Interviewer: This site on large ribosomal subunit protein bL9 mixes exposed hydrophobic side chains with charged ones, mostly basic. How does a minibinder cover the greasy parts without stranding polar groups away from water?

The target sequence is: MQVILLERIGRLGQMGDLVNVKDGFARNYLLPQGKALRATEANRKRFESERAQLEARDLELKSEAEGVAGKLDGESFVVIRQAGDNGQLYGSVSTRDIAAAVTEGGFSVERRQVLLDRPIKALGLHEVRISLHGEVEPVVVVNVARSAEEATRQARGEDVTKTLTEEEEDAEEARIAAEKLFEEGPTPEEGEVEEDGEAAAETDAGEDAAS

The starting binder, 94 residues long, is: SAEERLRRRIRRVRSPRAIDRLADEVEEHRSEAVGREIARAFERLAEEAEDVDEANERFWEFAALLQAVYGDEESDLLDELVELYQARVRELRQ

Predicted structure:
């Protein structure tokens, strides 16, 4: 089936491109979602007559996205989660959670715009890209902390998770954090988290011998 | 080989954006094995989807990639992807 793209679609093409696609893809996805038109002569003529308007709208959307990106880039958003002594979350922070936090912070963002390869499973500052437009991707900081006070300390650069080197200085707080900080739910197994998998995803380029 | 390395990277894909970042290499090293690995990656991500909107978001990048690279071949890869997507959507609507 030949279709006219109404927007840029990854590797498939740009707005206005005539592309041949499999019928199932067109009928189940492209056409129902308004991402393409059937490439009839009537639709082609209609698209060409509307092309300048469609391109102007896209440029306007890009310009608006660039304006929002100027305010959004580098902004920090707090997400409060329960976590264990080693800084691992009992659950995770997903694209849905990040979109909600950013939206509460005054920037209308949908979860599909949050570019996150895997759920966040650890406390700390995490850089996350937001796709406001196909060419506009500001970076935000997601501050995952156990409390608003802890988040404030993390924003100043304090490490709120104790390491072995820090245990010597704050043994009393480390002992308290280990047993009494939260009365419920122990730290989730780190094996569920991508930490080990992410070390492998560090790339085969560095350790090809492992494969 | 570059193809085997690419397939390993595809096995690690956890998001639609991650597969889009591999698109140039997929186009350069296209094969039946690479295409099937992409379909398996989508199947994993579709199973993790919690609702129809999320399944749809995860489908889009994979489908566009398979169409762009494999769409004019005598391949069933994209048709299989569409069937996986439709099956997941039916499950989520129940």
């Amino acid at each position: 089936m030949q279709v006219i793209l109404l927007e840029r679609i990854g590797r498939l093409g740009q707005m206005g491109d005539l592309v041949n696609v499999k019928d199932g893809f067109a009928r189940n996805y492209l056409l129902p979602q308004g991402k393409a038109l059937r490439a009839t002569e009537a639709n082609r003529k209609r698209f060409e007559s509307e092309r300048a308007q469609l391109e102007a709208r896209d440029l306007e959307l890009k310009s608006e996205a660039e304006g929002v990106a100027g305010k959004l880039d580098g902004e920090s958003f707090v997400v409060i989660r329960q976590a264990g002594d080693n800084g691992q979350l009992y659950g995770s922070v997903s694209t849905r959670d990040i979109a909600a936090a950013v939206t509460e912070g005054g920037f209308s963002v949908e979860r599909r715009q949050v570019l996150l390869d895997r759920p966040i499973k650890a406390l700390g500052l995490h850089e996350v890209r937001i796709s406001l437009h196909g060419e506009v991707e500001p970076v935000v900081v997601v501050n995952v902390a156990r409390s608003a006070e802890e988040a404030t300390r993390q924003a100043r650069g304090e490490d709120v998770t104790k390491t072995l080197t820090e245990e010597e200085e704050d043994a009393e707080e480390a002992r308290i954090a280990a047993e009494k900080l939260f009365e419920e739910g122990p730290t989730p197994e780190e094996g569920e988290v991508e930490e080990d998998g992410e070390a492998a995803a560090e790339t085969d380029a560095g350790e090809d011998a492992a494969s | 080989s570059a193809e085997e390395r690419l397939r390993r990277r595809i096995r690690r894909v956890r998001s639609p954006r991650a597969i889009d970042r591999l698109a140039d290499e997929v186009e350069e090293h296209r094969s039946e094995a690479v295409g099937r690995e992409i379909a398996r990656a989508f199947e994993r991500l579709a199973e993790e989807a919690e609702d129809v909107d999320e399944a749809n978001e995860r489908f889009w990048e994979f489908a566009a990639l398979l169409q762009a690279v494999y769409g004019d071949e005598e391949s069933d890869l994209l048709d299989e992807l569409v069937e996986l997507y439709q099956a997941r959507v039916r499950e989520l609507r129940q």

Designer: We can compare each variant with the baseline, the best design so far. All the complexes are computed models, so every binding outcome is a prediction rather than a measurement.

Interviewer: Take F59R. The binder's Phe59, in helix 4, rests against the target's Phe25 and Tyr29.

Designer: The modelled interaction gets weaker. No reliable pose emerges, but a charged arginine is probably a poor substitute for a ring among aromatic neighbours. Phe59 stays.

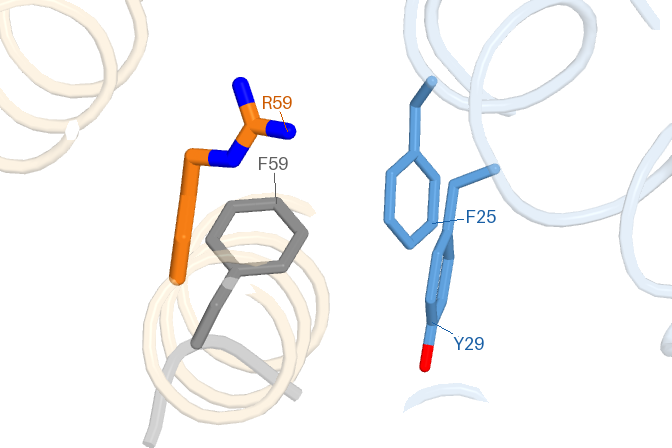
F59R beside target Phe25 and Tyr29, with the old side chain gray, the new one orange and target residues blue. Only one of the repeated predictions is pictured each time, with dashes for its possible hydrogen bonds; the text counts only contacts that most of the models share.

Interviewer: What about Q67W? Gln67, on the same helix, touches target Leu12, Val21 and Phe25, and hydrogen-bonds to the backbone of Asn20 and Lys22.

Designer: The modelled interface deteriorates, and the binder's placement is uncertain. Tryptophan is bulky and presumably cannot reproduce the amide's hydrogen bonds.

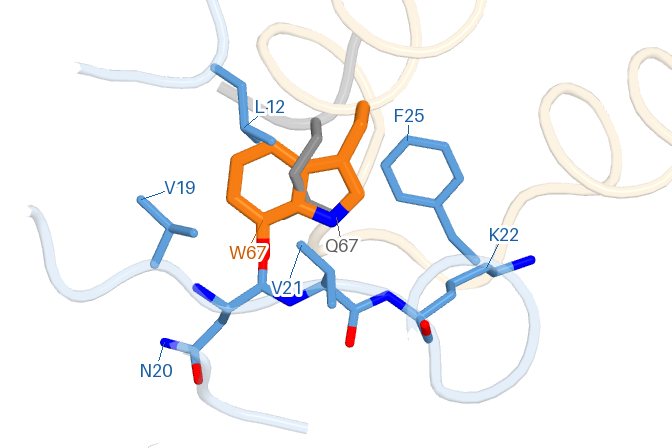
Q67W with target Leu12, Asn20, Val21, Lys22 and Phe25.

Interviewer: E57Q neutralizes helix 4's Glu57, which lies against target Arg112 and forms a salt bridge with it.

Designer: The modelled interaction is essentially unchanged, so the baseline stands. Gln57 still touches Arg112, suggesting that this charge pair contributes little.

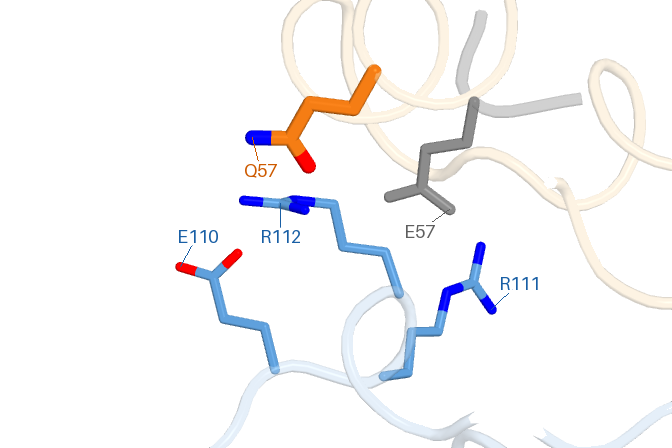
E57Q near target Arg111 and Arg112.

Interviewer: And R14E with A64T? The binder's loop residue Arg14 grazes target Asp117 and Arg118, while Ala64 in helix 4 just reaches target Ile9 and Phe25.

Designer: The modelled interaction gets much stronger, and both edits enter the baseline. Glu14 sits against target Arg118 and Pro119, forming salt bridges with Arg118 and Lys121. Thr64 makes only glancing contacts, and binder Ser15 gains a hydrogen bond to the backbone of target Leu116. Reversing a charge beside basic residues is a plausible explanation, but neither edit can be credited alone.

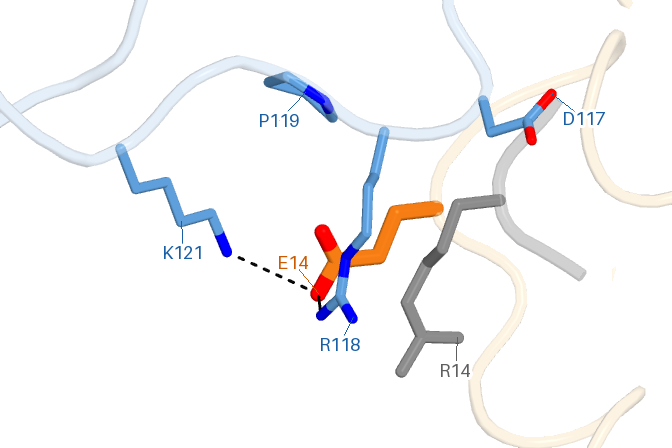
R14E with target Asp117, Arg118, Pro119 and Lys121.

Interviewer: A63F enlarges Ala63, where helix 4 meets target Phe25. What happens?

Designer: The modelled interface deteriorates sharply. There is no dependable pose to inspect, though I infer that the helix lies too close to Phe25 to admit another ring.

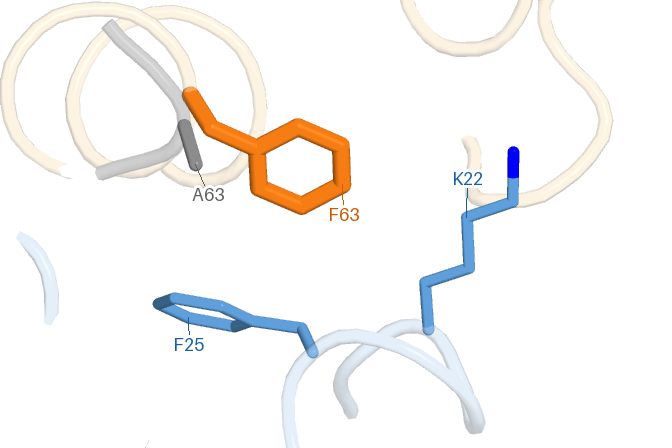
A63F beside target Lys22 and Phe25.

Interviewer: How about F59Y with Y85E? In this baseline, binder Phe59 and helix 5's Tyr85 both contact target Asn28.

Designer: Together they weaken the modelled interaction. Tyr59 only brushes target Phe25, Glu85 has no lasting partner, and binder Leu78 loses its contact with Phe25. Looser packing may be responsible, through either edit or both.

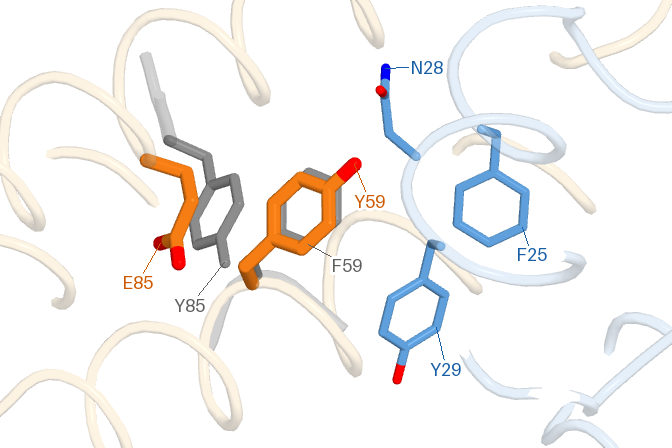
F59Y and Y85E with target Phe25, Asn28 and Tyr29.

Interviewer: Q67M returns to the glutamine that lies among target Leu12, Val21 and Phe25 and bonds to the nearby backbone.

Designer: The modelled interaction gets far weaker, with no trustworthy placement. Methionine has similar reach but no amide, which suggests that hydrophobic contact alone is insufficient here.

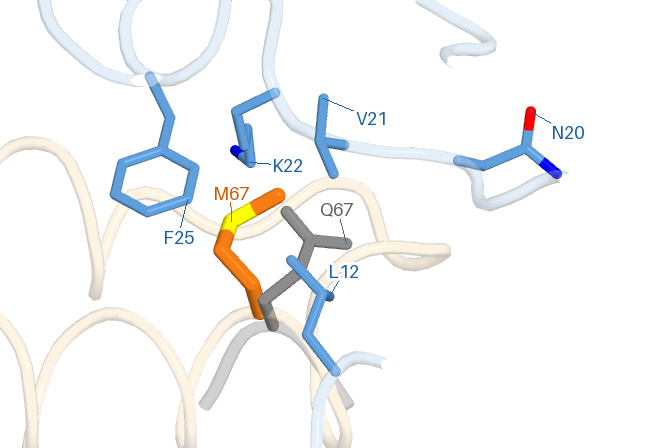
Q67M among target Leu12, Asn20, Val21, Lys22 and Phe25.

Interviewer: And Q67N? It keeps an amide, the group Gln67 can offer the backbone of target Asn20 and Lys22.

Designer: There is a large deterioration in the modelled interface, and the pose is unresolved. Asparagine is one methylene shorter, so its amide may fall short of that backbone.

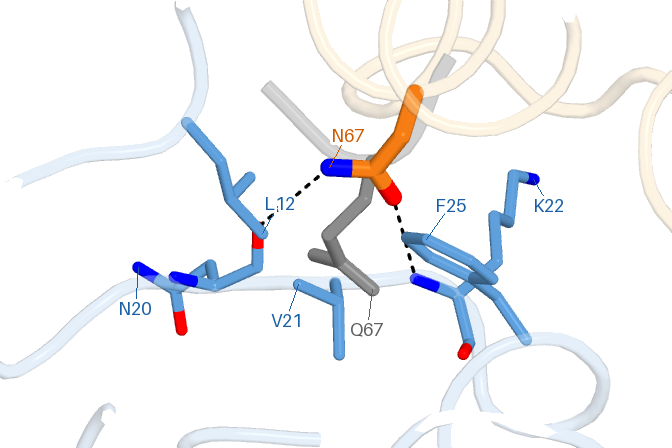
Q67N with target Asn20, Val21, Lys22 and Phe25.

Interviewer: D79Y replaces Asp79 in helix 5, the salt-bridge partner of target Lys22.

Designer: That leaves the modelled interaction much weaker. Without a credible pose, I cannot tell whether the lost charge or the added bulk matters more. Asp79 stays.

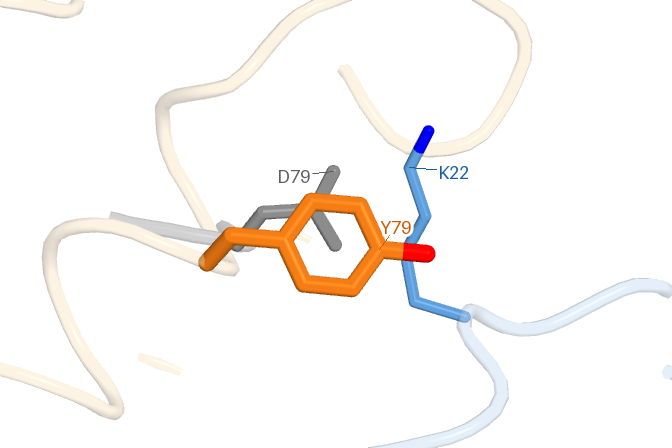
D79Y beside target Lys22.

Interviewer: Consider E14D with R17F. Binder Glu14 touches target Arg118 and Pro119 and pairs with Arg118 and Lys121. Arg17, in helix 2, leans on target Leu115.

Designer: The modelled interface holds about level, and neither edit is kept. Asp14 loses the salt bridges and only skims the target, while Phe17 retains the Leu115 contact. Both effects could be small, or a loss could offset a gain.

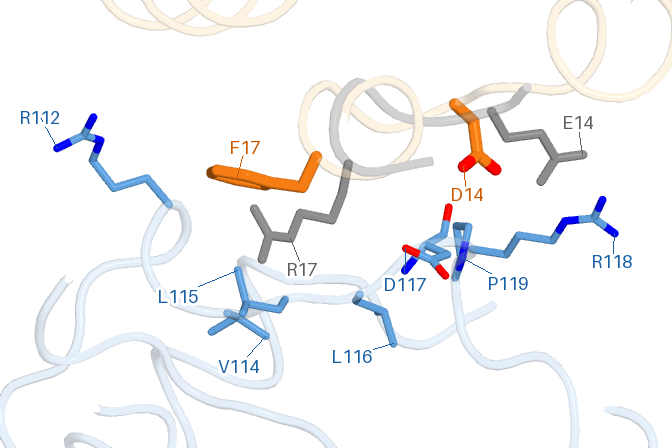
E14D and R17F with target Leu115, Asp117, Arg118 and Pro119.

Interviewer: What does W60E do? Helix 4's Trp60 currently lies against target Tyr29 and Gln33.

Designer: The modelled interface improves, making this the baseline. Glu60 contacts target Ile9, Tyr29 and Lys35, with a hydrogen bond to Tyr29 and a salt bridge to Lys35. Binder Thr64 also settles against target Arg11. A carboxylate probably suits the tyrosine hydroxyl and lysine amine better than an indole does.

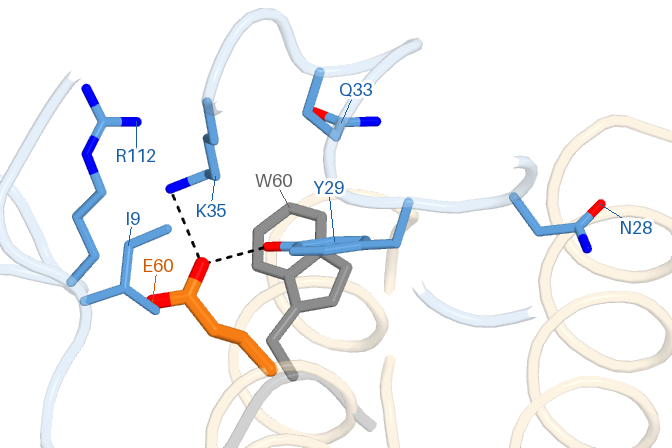
W60E with target Ile9, Tyr29, Gln33 and Lys35.

Interviewer: Now N56Y with Q67M, both in helix 4. Asn56 touches target Tyr29 and makes a backbone hydrogen bond to it. Gln67 contacts target Val21 and Phe25 and bonds to the Lys22 backbone.

Designer: The modelled interaction weakens greatly. Tyr56 meets target Tyr29 and Gln33, and Met67 nestles among Leu12, Val21, Lys22 and Phe25, but both hydrogen bonds disappear. Given its earlier result alone, Q67M could account for this, leaving the effect of N56Y unknown.

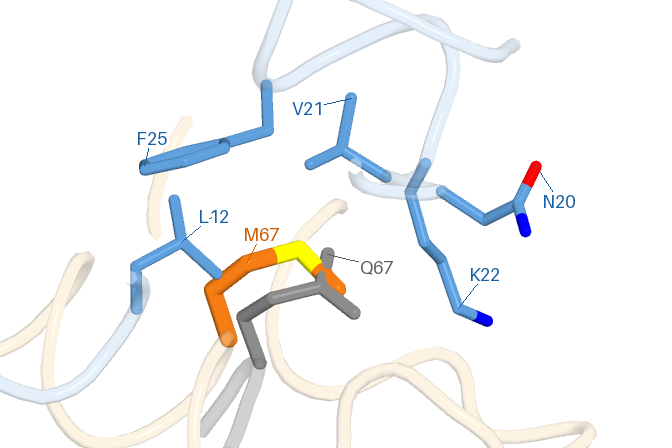
Q67M with target Leu12, Val21, Lys22 and Phe25.

Interviewer: Y85W puts a larger ring on helix 5, where Tyr85 now touches target Tyr29.

Designer: Little changes in the strength of the modelled interaction, so Tyr85 stays. Trp85 reaches target Asn28 as well as Tyr29, but binder Val82 and Gln86 lose packing against target Gly24 and Asn28, respectively. The changes may cancel.

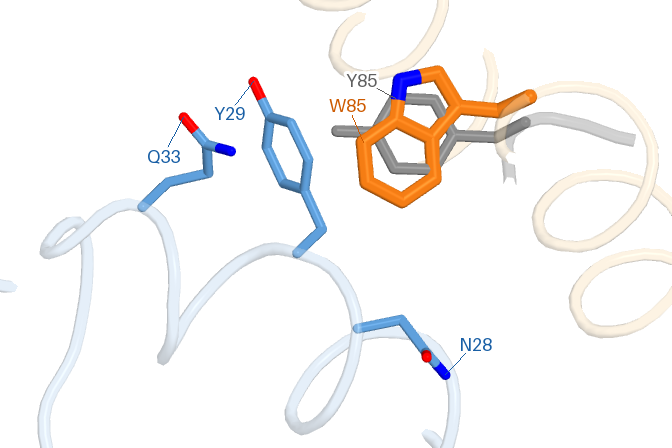
Y85W near target Asn28, Tyr29 and Gln33.

Interviewer: And L84I? Leu84, also in helix 5, has no consistent contact with the target.

Designer: The modelled interface is about as good as before, and the baseline stands. Isoleucine finds no partner either, which likely explains the indifference.

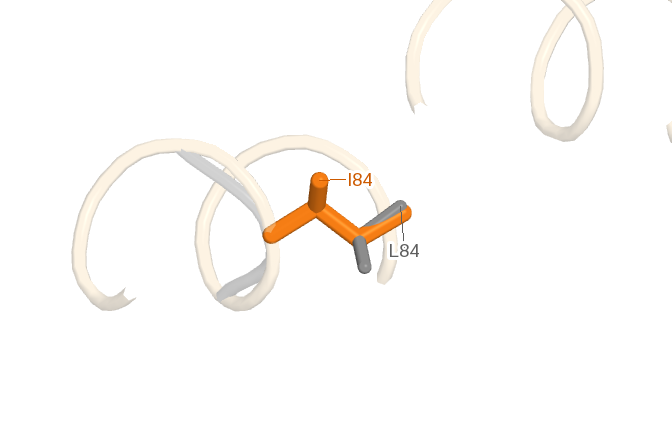
L84I, with the old binder laid onto the new pose and no target residue close enough to draw.

Interviewer: What about R17Y? Binder Arg17 now lies along target Leu115, Leu116 and Asp117, forming a salt bridge with Asp117 while sitting near Arg129.

Designer: The modelled interaction gets stronger, and the edit is carried forward. Tyr17 covers the same three residues, giving up the salt bridge but removing a positive charge near Arg129. A neutral ring may preserve packing while easing repulsion. Phenylalanine might do likewise, but its effect is entangled with E14D.

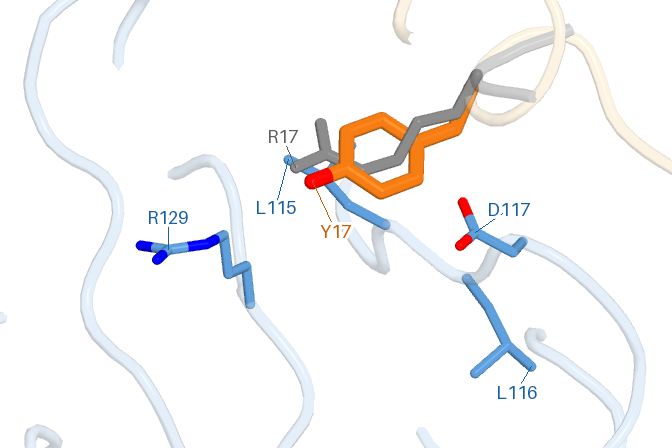
R17Y with target Leu115, Leu116, Asp117 and Arg129.

Interviewer: How does Y85W fare on this baseline, with binder Tyr85 still against target Tyr29?

Designer: The modelled interaction stays about the same, and the edit is not kept. Trp85 again adds target Asn28, while binder Val82 loses target Gly24 and binder Asp79 loses its salt bridge to target Lys22. The larger ring seems merely to redistribute contacts.

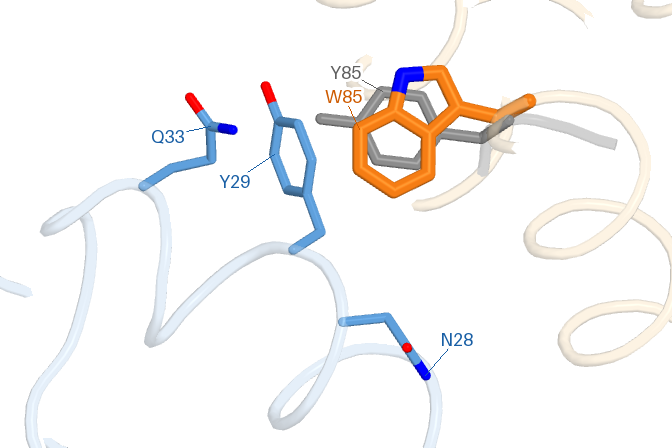
Y85W beside target Asn28, Tyr29 and Gln33.

Interviewer: Which design is best overall?

Designer: The one carrying R14E, R17Y, W60E and A64T. Its interface is confidently predicted, and its modelled interaction is much stronger than the starting binder's.

Its sequence is: SAEERLRRRIRRVESPYAIDRLADEVEEHRSEAVGREIARAFERLAEEAEDVDEANERFEEFATLLQAVYGDEESDLLDELVELYQARVRELRQ

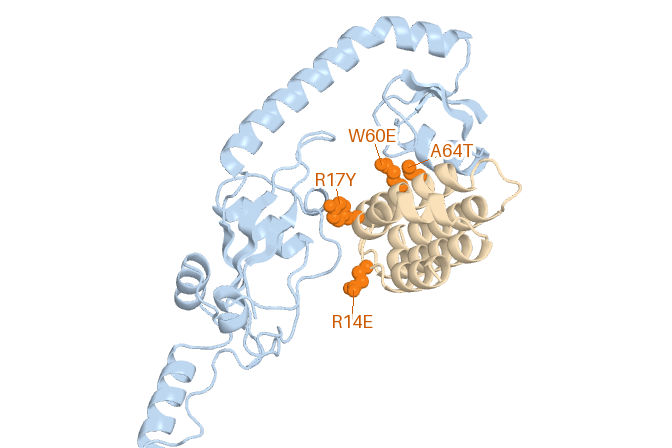
The whole final complex, with the target pale blue, the binder pale orange and side chains that differ from the start as orange spheres.

Interviewer: So what does this target want from a binder?

Designer: The predictions favor a close fit around target Phe25 and Tyr29, with phenylalanine at binder position 59, a small residue at 63, and glutamine at 67 to reach the target backbone. Around that core they favor acids facing the target's bases: Glu60 by Lys35, Asp79 by Lys22, and Glu14 by Arg118, although the gain with Glu14 comes jointly with Thr64. At binder position 17, they prefer tyrosine to arginine.

They argue against arginine at 59, bulky rings at 63 or 79, and shortening Gln67 or removing its amide. Binder positions 57, 84 and 85 tolerate the conservative edits seen here, with no clear predicted benefit.